Target, malonyl-[acyl-carrier protein] O-methyltransferase from Legionellales: MMNPKTEICNAFNEHASHYEQAAKVQSEIGSRLFQRLDYLKISPRFILDLGCGPGIFTILLKKKYPKAVILGIDIAYKMLLEAKQKQTFWRKWFLVNADMATLPFTDGLFDLVFANQVIHWGKLASLMRELNRVMSSNGCFMFSTLGPDTFKELKQAWSLVDNYAHINNFMDMHDIGDCLLKERFLDPVVDMEYLTVHYRNLKELILGLKAQGVRNINPGRNQGLTAKGHWKAFERNYESFLINGKYPLTYEVVYGHAWKGEQRRLETGIETFIPISKIGKRIS

Starting design, an 88-residue minibinder: DEEEKLKKGVEKIIQLLEQFIEDDDDDDDEEEKKDLIELIRHILTPEVLKRLQDHDEIVKALKDLLSDSDIDVDKISEVISALAEALS

The site is a largely hydrophobic patch formed by the target's strand residues F46, V69, L71, F94 and V96, bordered by loops carrying R45, K92 and the stretch from P104 to L109. The binder lays two helices across it: helix 2 presents D35, L36, E38, L39, H42 and I43, and helix 5 presents a face running from V73 to L87. All structures and outcomes here are computed predictions, not measurements. Each round mutates the best design so far, called the parent.

We begin with L87Q, which is predicted to be beneficial for binding. Near the end of helix 5, the leucine lies against target T102 and P104; the glutamine keeps P104 and touches V96 instead of T102. The binder also shifts, so that its L36 reaches target V69 and its H42 exchanges a hydrogen bond to the T106 backbone for one to the D107 backbone. The gain may owe as much to this reseating as to the glutamine itself. L87Q is carried forward.

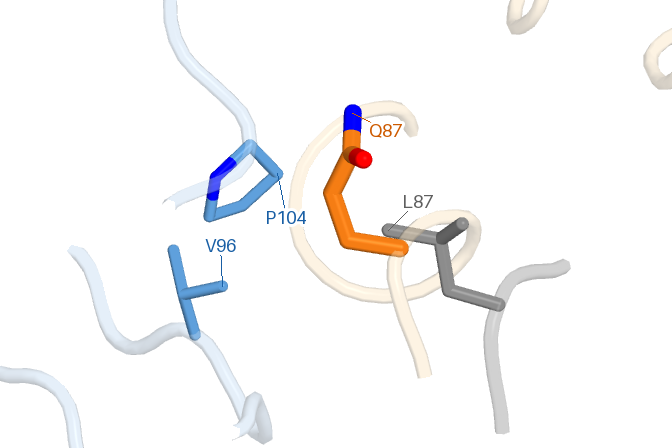
L87Q beside target V96 and P104, with the old binder laid onto the new pose, the old side chain in gray, the new one in orange and target residues in blue. In every panel, a dashed line is a polar contact in that particular model; the description keeps to bonds found in a majority of the models.

After D35E+L36N, the modelled interface is plausibly much less stable. In the parent, D35 forms a salt bridge with target R45 and leans on F46, while L36 covers target V69 and F94. The mutant cannot be placed reliably, so there are no new contacts to read. Glutamate keeps the charge, which makes a polar asparagine on a hydrophobic surface the likelier culprit, but the pair is not separated. The parent stays.

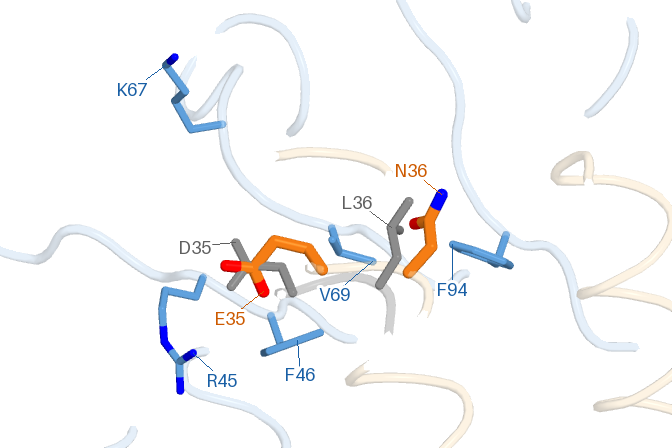
D35E+L36N with target R45, F46, K67, V69 and F94.

Predicted binding under D26N+E78N is improved. Neither position, 26 in a loop or 78 on helix 5, touches the target consistently before or after, so the contacts do not explain the gain. Both mutations remove negative charge from a very acidic binder, which might matter. The pair joins the parent.

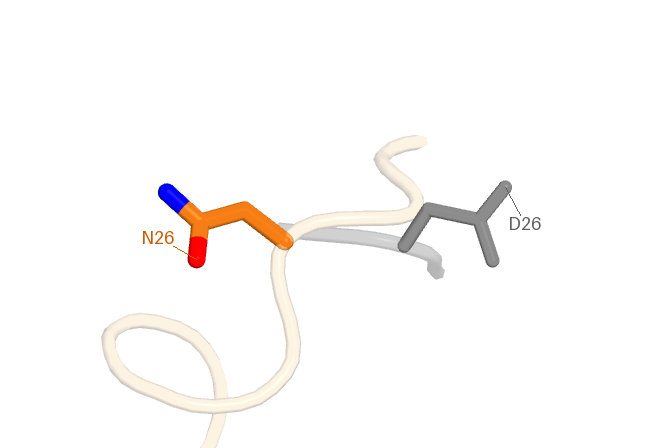
D26N, with no target residue near enough to draw.

L36M is computed to be detrimental. Methionine still meets target F94 but lets go of V69, and as the binder shifts, its S77 and I80 come off F94. Methionine is hydrophobic too, so the inference is that leucine's particular shape matters for spanning this spot. We keep the leucine.

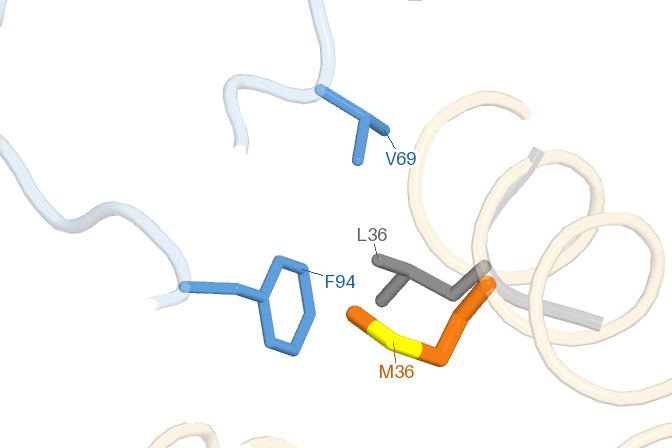
L36M with target V69 and F94.

The predicted interface after R41L is plausibly far less stable. This helix 2 arginine only grazes target T106, and the leucine has no lasting contact. Yet the pose changes, pulling binder L36 off target V69, and binder S77 and I80 off F94. So slight a direct contact hardly accounts for the loss; the arginine may help indirectly, perhaps by supporting the binder's fold. The mutation is dropped.

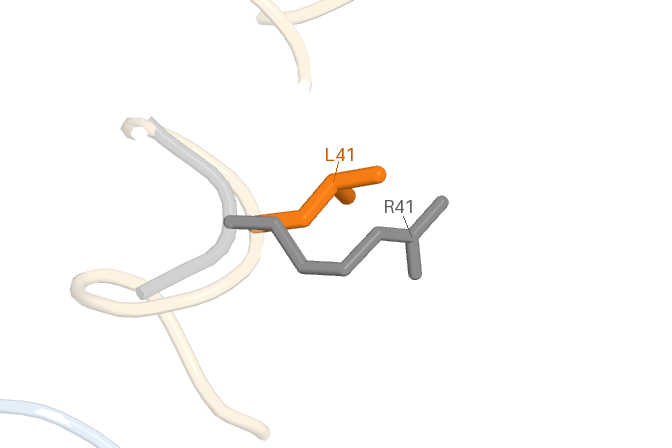
R41L, with no target residue within drawing range.

With S81D+A84I, binding is expected to improve. In the parent, these small helix 5 residues scarcely reach the target, S81 near F94 and A84 near L95 and V96. Now D81 rests against F94 and I84 against both F94 and V96, although binder Q87 gives up V96. A larger aliphatic side chain plausibly fills space that alanine leaves empty, but the credit belongs to the pair, and both are kept.

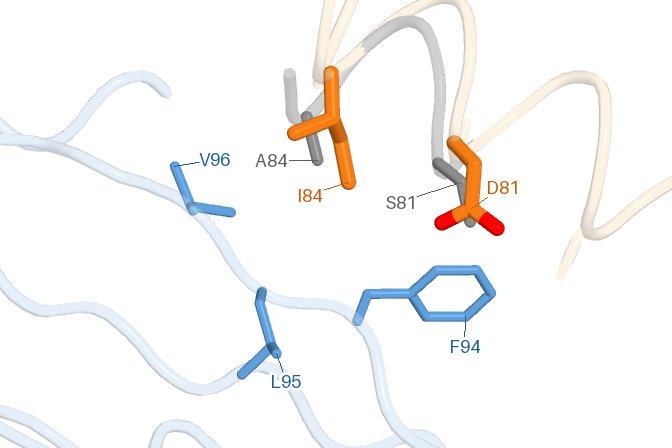
S81D+A84I with target F94, L95 and V96.

L39F+H42M is predicted to be strongly detrimental, and no dependable pose emerges. The parent's L39 sits centrally on target L71, F94 and L109. Its H42 hydrogen bonds to target T106, including a main-chain pairing, and to the D107 backbone, while lying against L109. Phenylalanine may crowd the center, and methionine cannot replace histidine's side-chain hydrogen bonding; either could be responsible. Neither is retained.

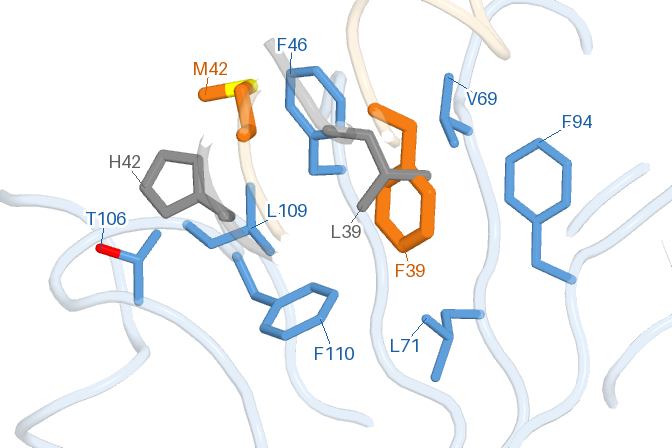
L39F+H42M with target F46, V69, L71, F94, T106, L109 and F110.

The interface after L36I+L39S is plausibly much less stable in the model, which again finds no convincing placement. Together, the parent's leucines cover target V69, L71, F94 and L109. Isoleucine moves the branch point toward the backbone, and serine removes most of a hydrophobic side chain, so this central packing probably fails. The parent is unchanged.

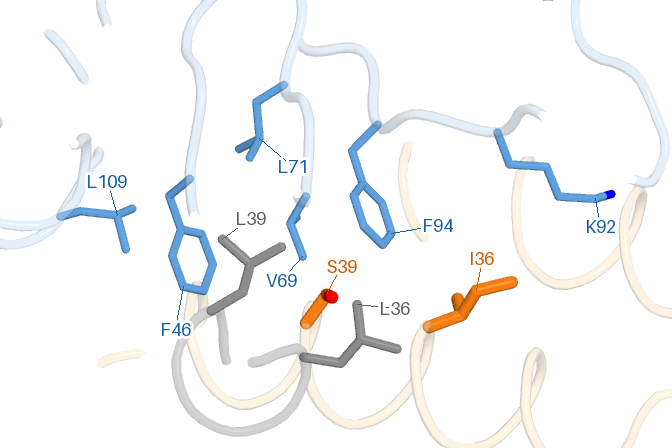
L36I+L39S with target F46, V69, L71, K92, F94 and L109.

Computed binding under T45A+I80V is severely impaired. Binder T45, in the loop after helix 2, rests on target F105 and T106, whereas alanine just brushes T106. Shortening I80 to valine loses its contact with target F94. The binder slides, gaining some contacts elsewhere but separating its L36 from target V69 and its H42 from the D107 backbone. Both side chains seem too short, though their shares of the loss are unknown. Both are discarded.

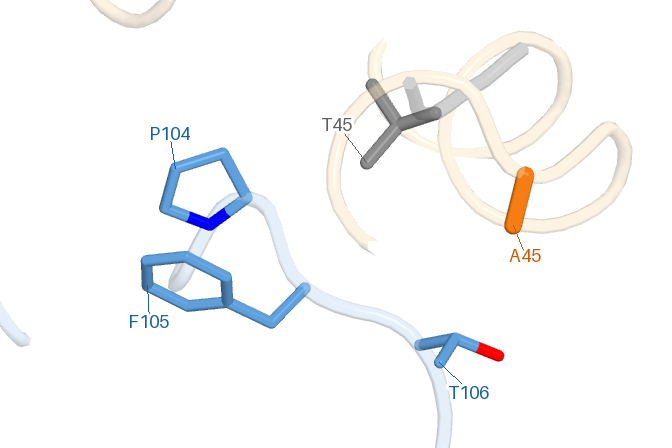
T45A with target P104, F105 and T106.

For binding to the target, L36K is predicted to be detrimental. Lysine loses target F94 and hardly reaches V69, as might be expected of a charged group on a nonpolar surface. The pose shifts, bringing binder K12 onto target A98 and binder L16 onto V96 and F105, but binder S77, I80 and D81 all leave F94. The new contacts apparently do not compensate, and L36 stays.

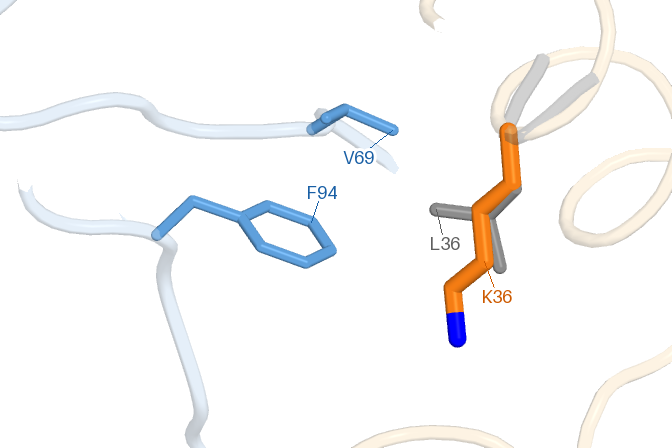
L36K with target V69 and F94.

D81W+I84W gives a modelled interface that is plausibly less stable. The parent's residues already meet target F94 and V96; W81 adds L95, and W84 adds L71 and F105. The contact list therefore does not explain the decline. Two bulky rings a turn apart may fit awkwardly, so touching more of the target need not mean packing better. The parent stands.

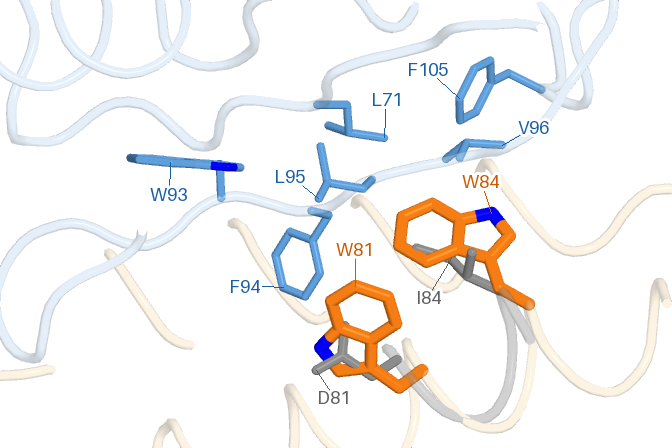
D81W+I84W with target L71, W93, F94, L95, V96 and F105.

Under D29E+E38I, predicted binding is improved. Loop position 29 stays clear of the target with either acid. On helix 2, E38 pairs with target R45 and lies against F46; isoleucine surrenders the salt bridge and keeps F46. A hydrophobic side chain probably suits that ring better, and binder D35 is still there to pair with R45. D29E cannot be excluded as a contributor, and both go into the parent.

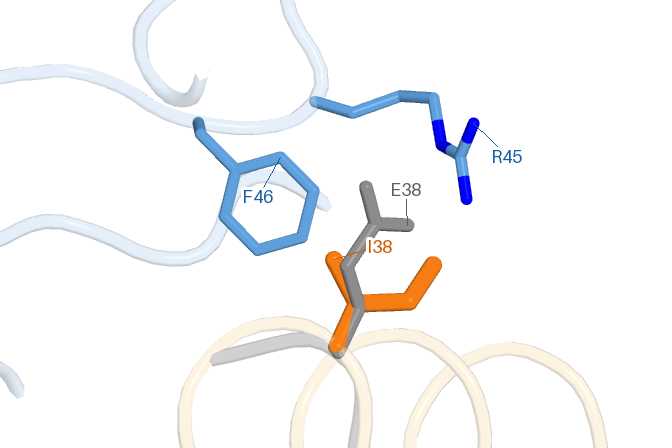
E38I with target R45 and F46.

D35V+L36Y is expected to be detrimental to binding. Valine replaces the salt bridge to target R45 with packing against R45, F46 and V69. Tyrosine keeps leucine's partners, V69 and F94, and binder L39 gains target F46. The cost could come from leaving R45 without an acidic partner, from a poorly fitting ring at 36, or from both. We set the pair aside.

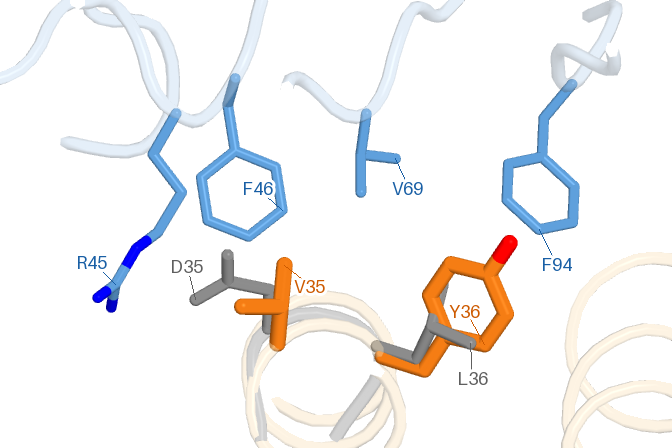
D35V+L36Y with target R45, F46, V69 and F94.

After L36N+D74N, the computed interface is plausibly far less stable. Asparagine at 36 only skims target V69 and F94, and neutralizing D74 on helix 5 removes its salt bridge to target K92. Binder S77 and D81 also leave F94, and Q87 loses a hydrogen bond to the target's P104 backbone. The result fits the other losses at 36, but the salt bridge's own value is unresolved. The parent is retained.

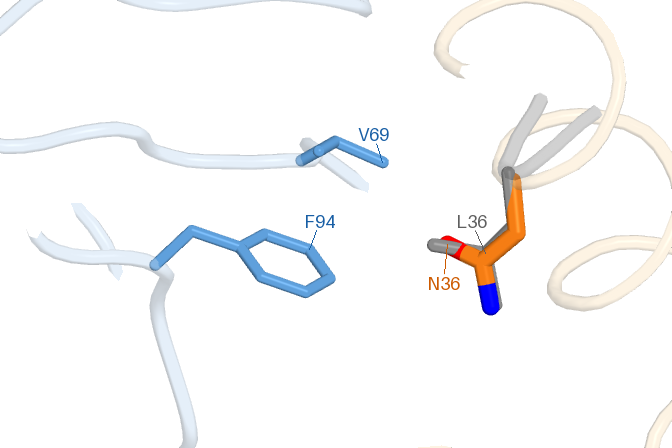
L36N with target V69 and F94.

Predicted binding under D35Q+Q87N is preserved. Glutamine at 35 trades the salt bridge for hydrogen bonds to the backbone of target R45 and K67, keeping F46 and adding V69. The shorter asparagine at 87 loses the hydrogen bond to target P104 and is left at the edge of contact. The effects may offset each other, or both may be small. With no clear gain, the parent stays.

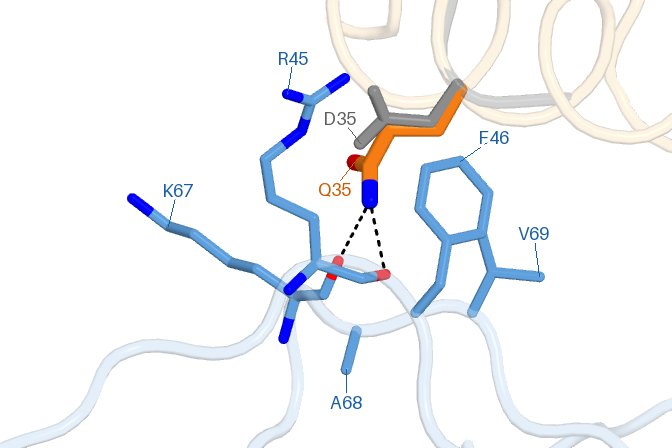
D35Q with target R45, F46, K67, A68 and V69.

The best design carries D26N, D29E, E38I, E78N, S81D, A84I and L87Q. It has a confidently modelled interface and is predicted to bind far better than the start.

Final design: DEEEKLKKGVEKIIQLLEQFIEDDDNDDEEEEKKDLIILIRHILTPEVLKRLQDHDEIVKALKDLLSDSDIDVDKISNVIDALIEAQS

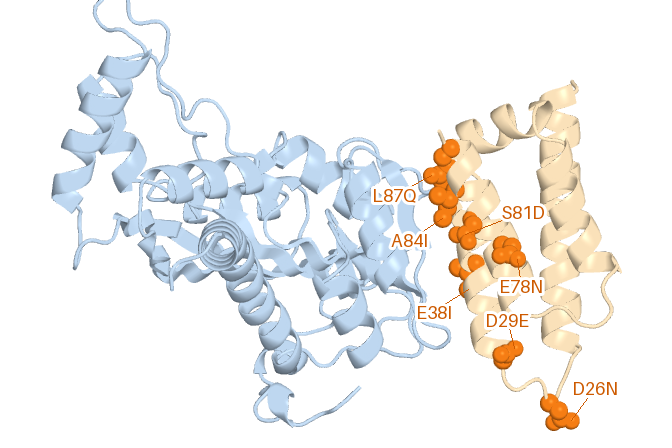
The whole final complex, with the target in pale blue, the binder in pale orange and side chains that differ from the start as orange spheres.

For this target, the predictions favor a close aliphatic fit around F94. On helix 2, that means leucines at 36 and 39 over target V69, L71 and F94, with isoleucines at 38 and 43 against F46 and F105. On helix 5, it means isoleucines at 80 and 84 on F94, flanked by S77 and D81, with I84 also reaching V96.

Around that core, the favored designs keep polar partners: binder H42 for target T106 and D107, binder T45 against F105 and T106, glutamine at 87 for P104, and aspartate at 74 for K92. Position 35 appears to accept either aspartate or a hydrogen-bonding glutamine beside target R45. Many of these preferences rest on paired mutations and are correspondingly tentative.

The predictions argue against replacing L36, since every design that does so fares worse. They also disfavor shrinking binder positions 45 and 80 together, putting tryptophans at both 81 and 84, and assuming that a residue like the binder's R41 is free to change because it makes so little contact.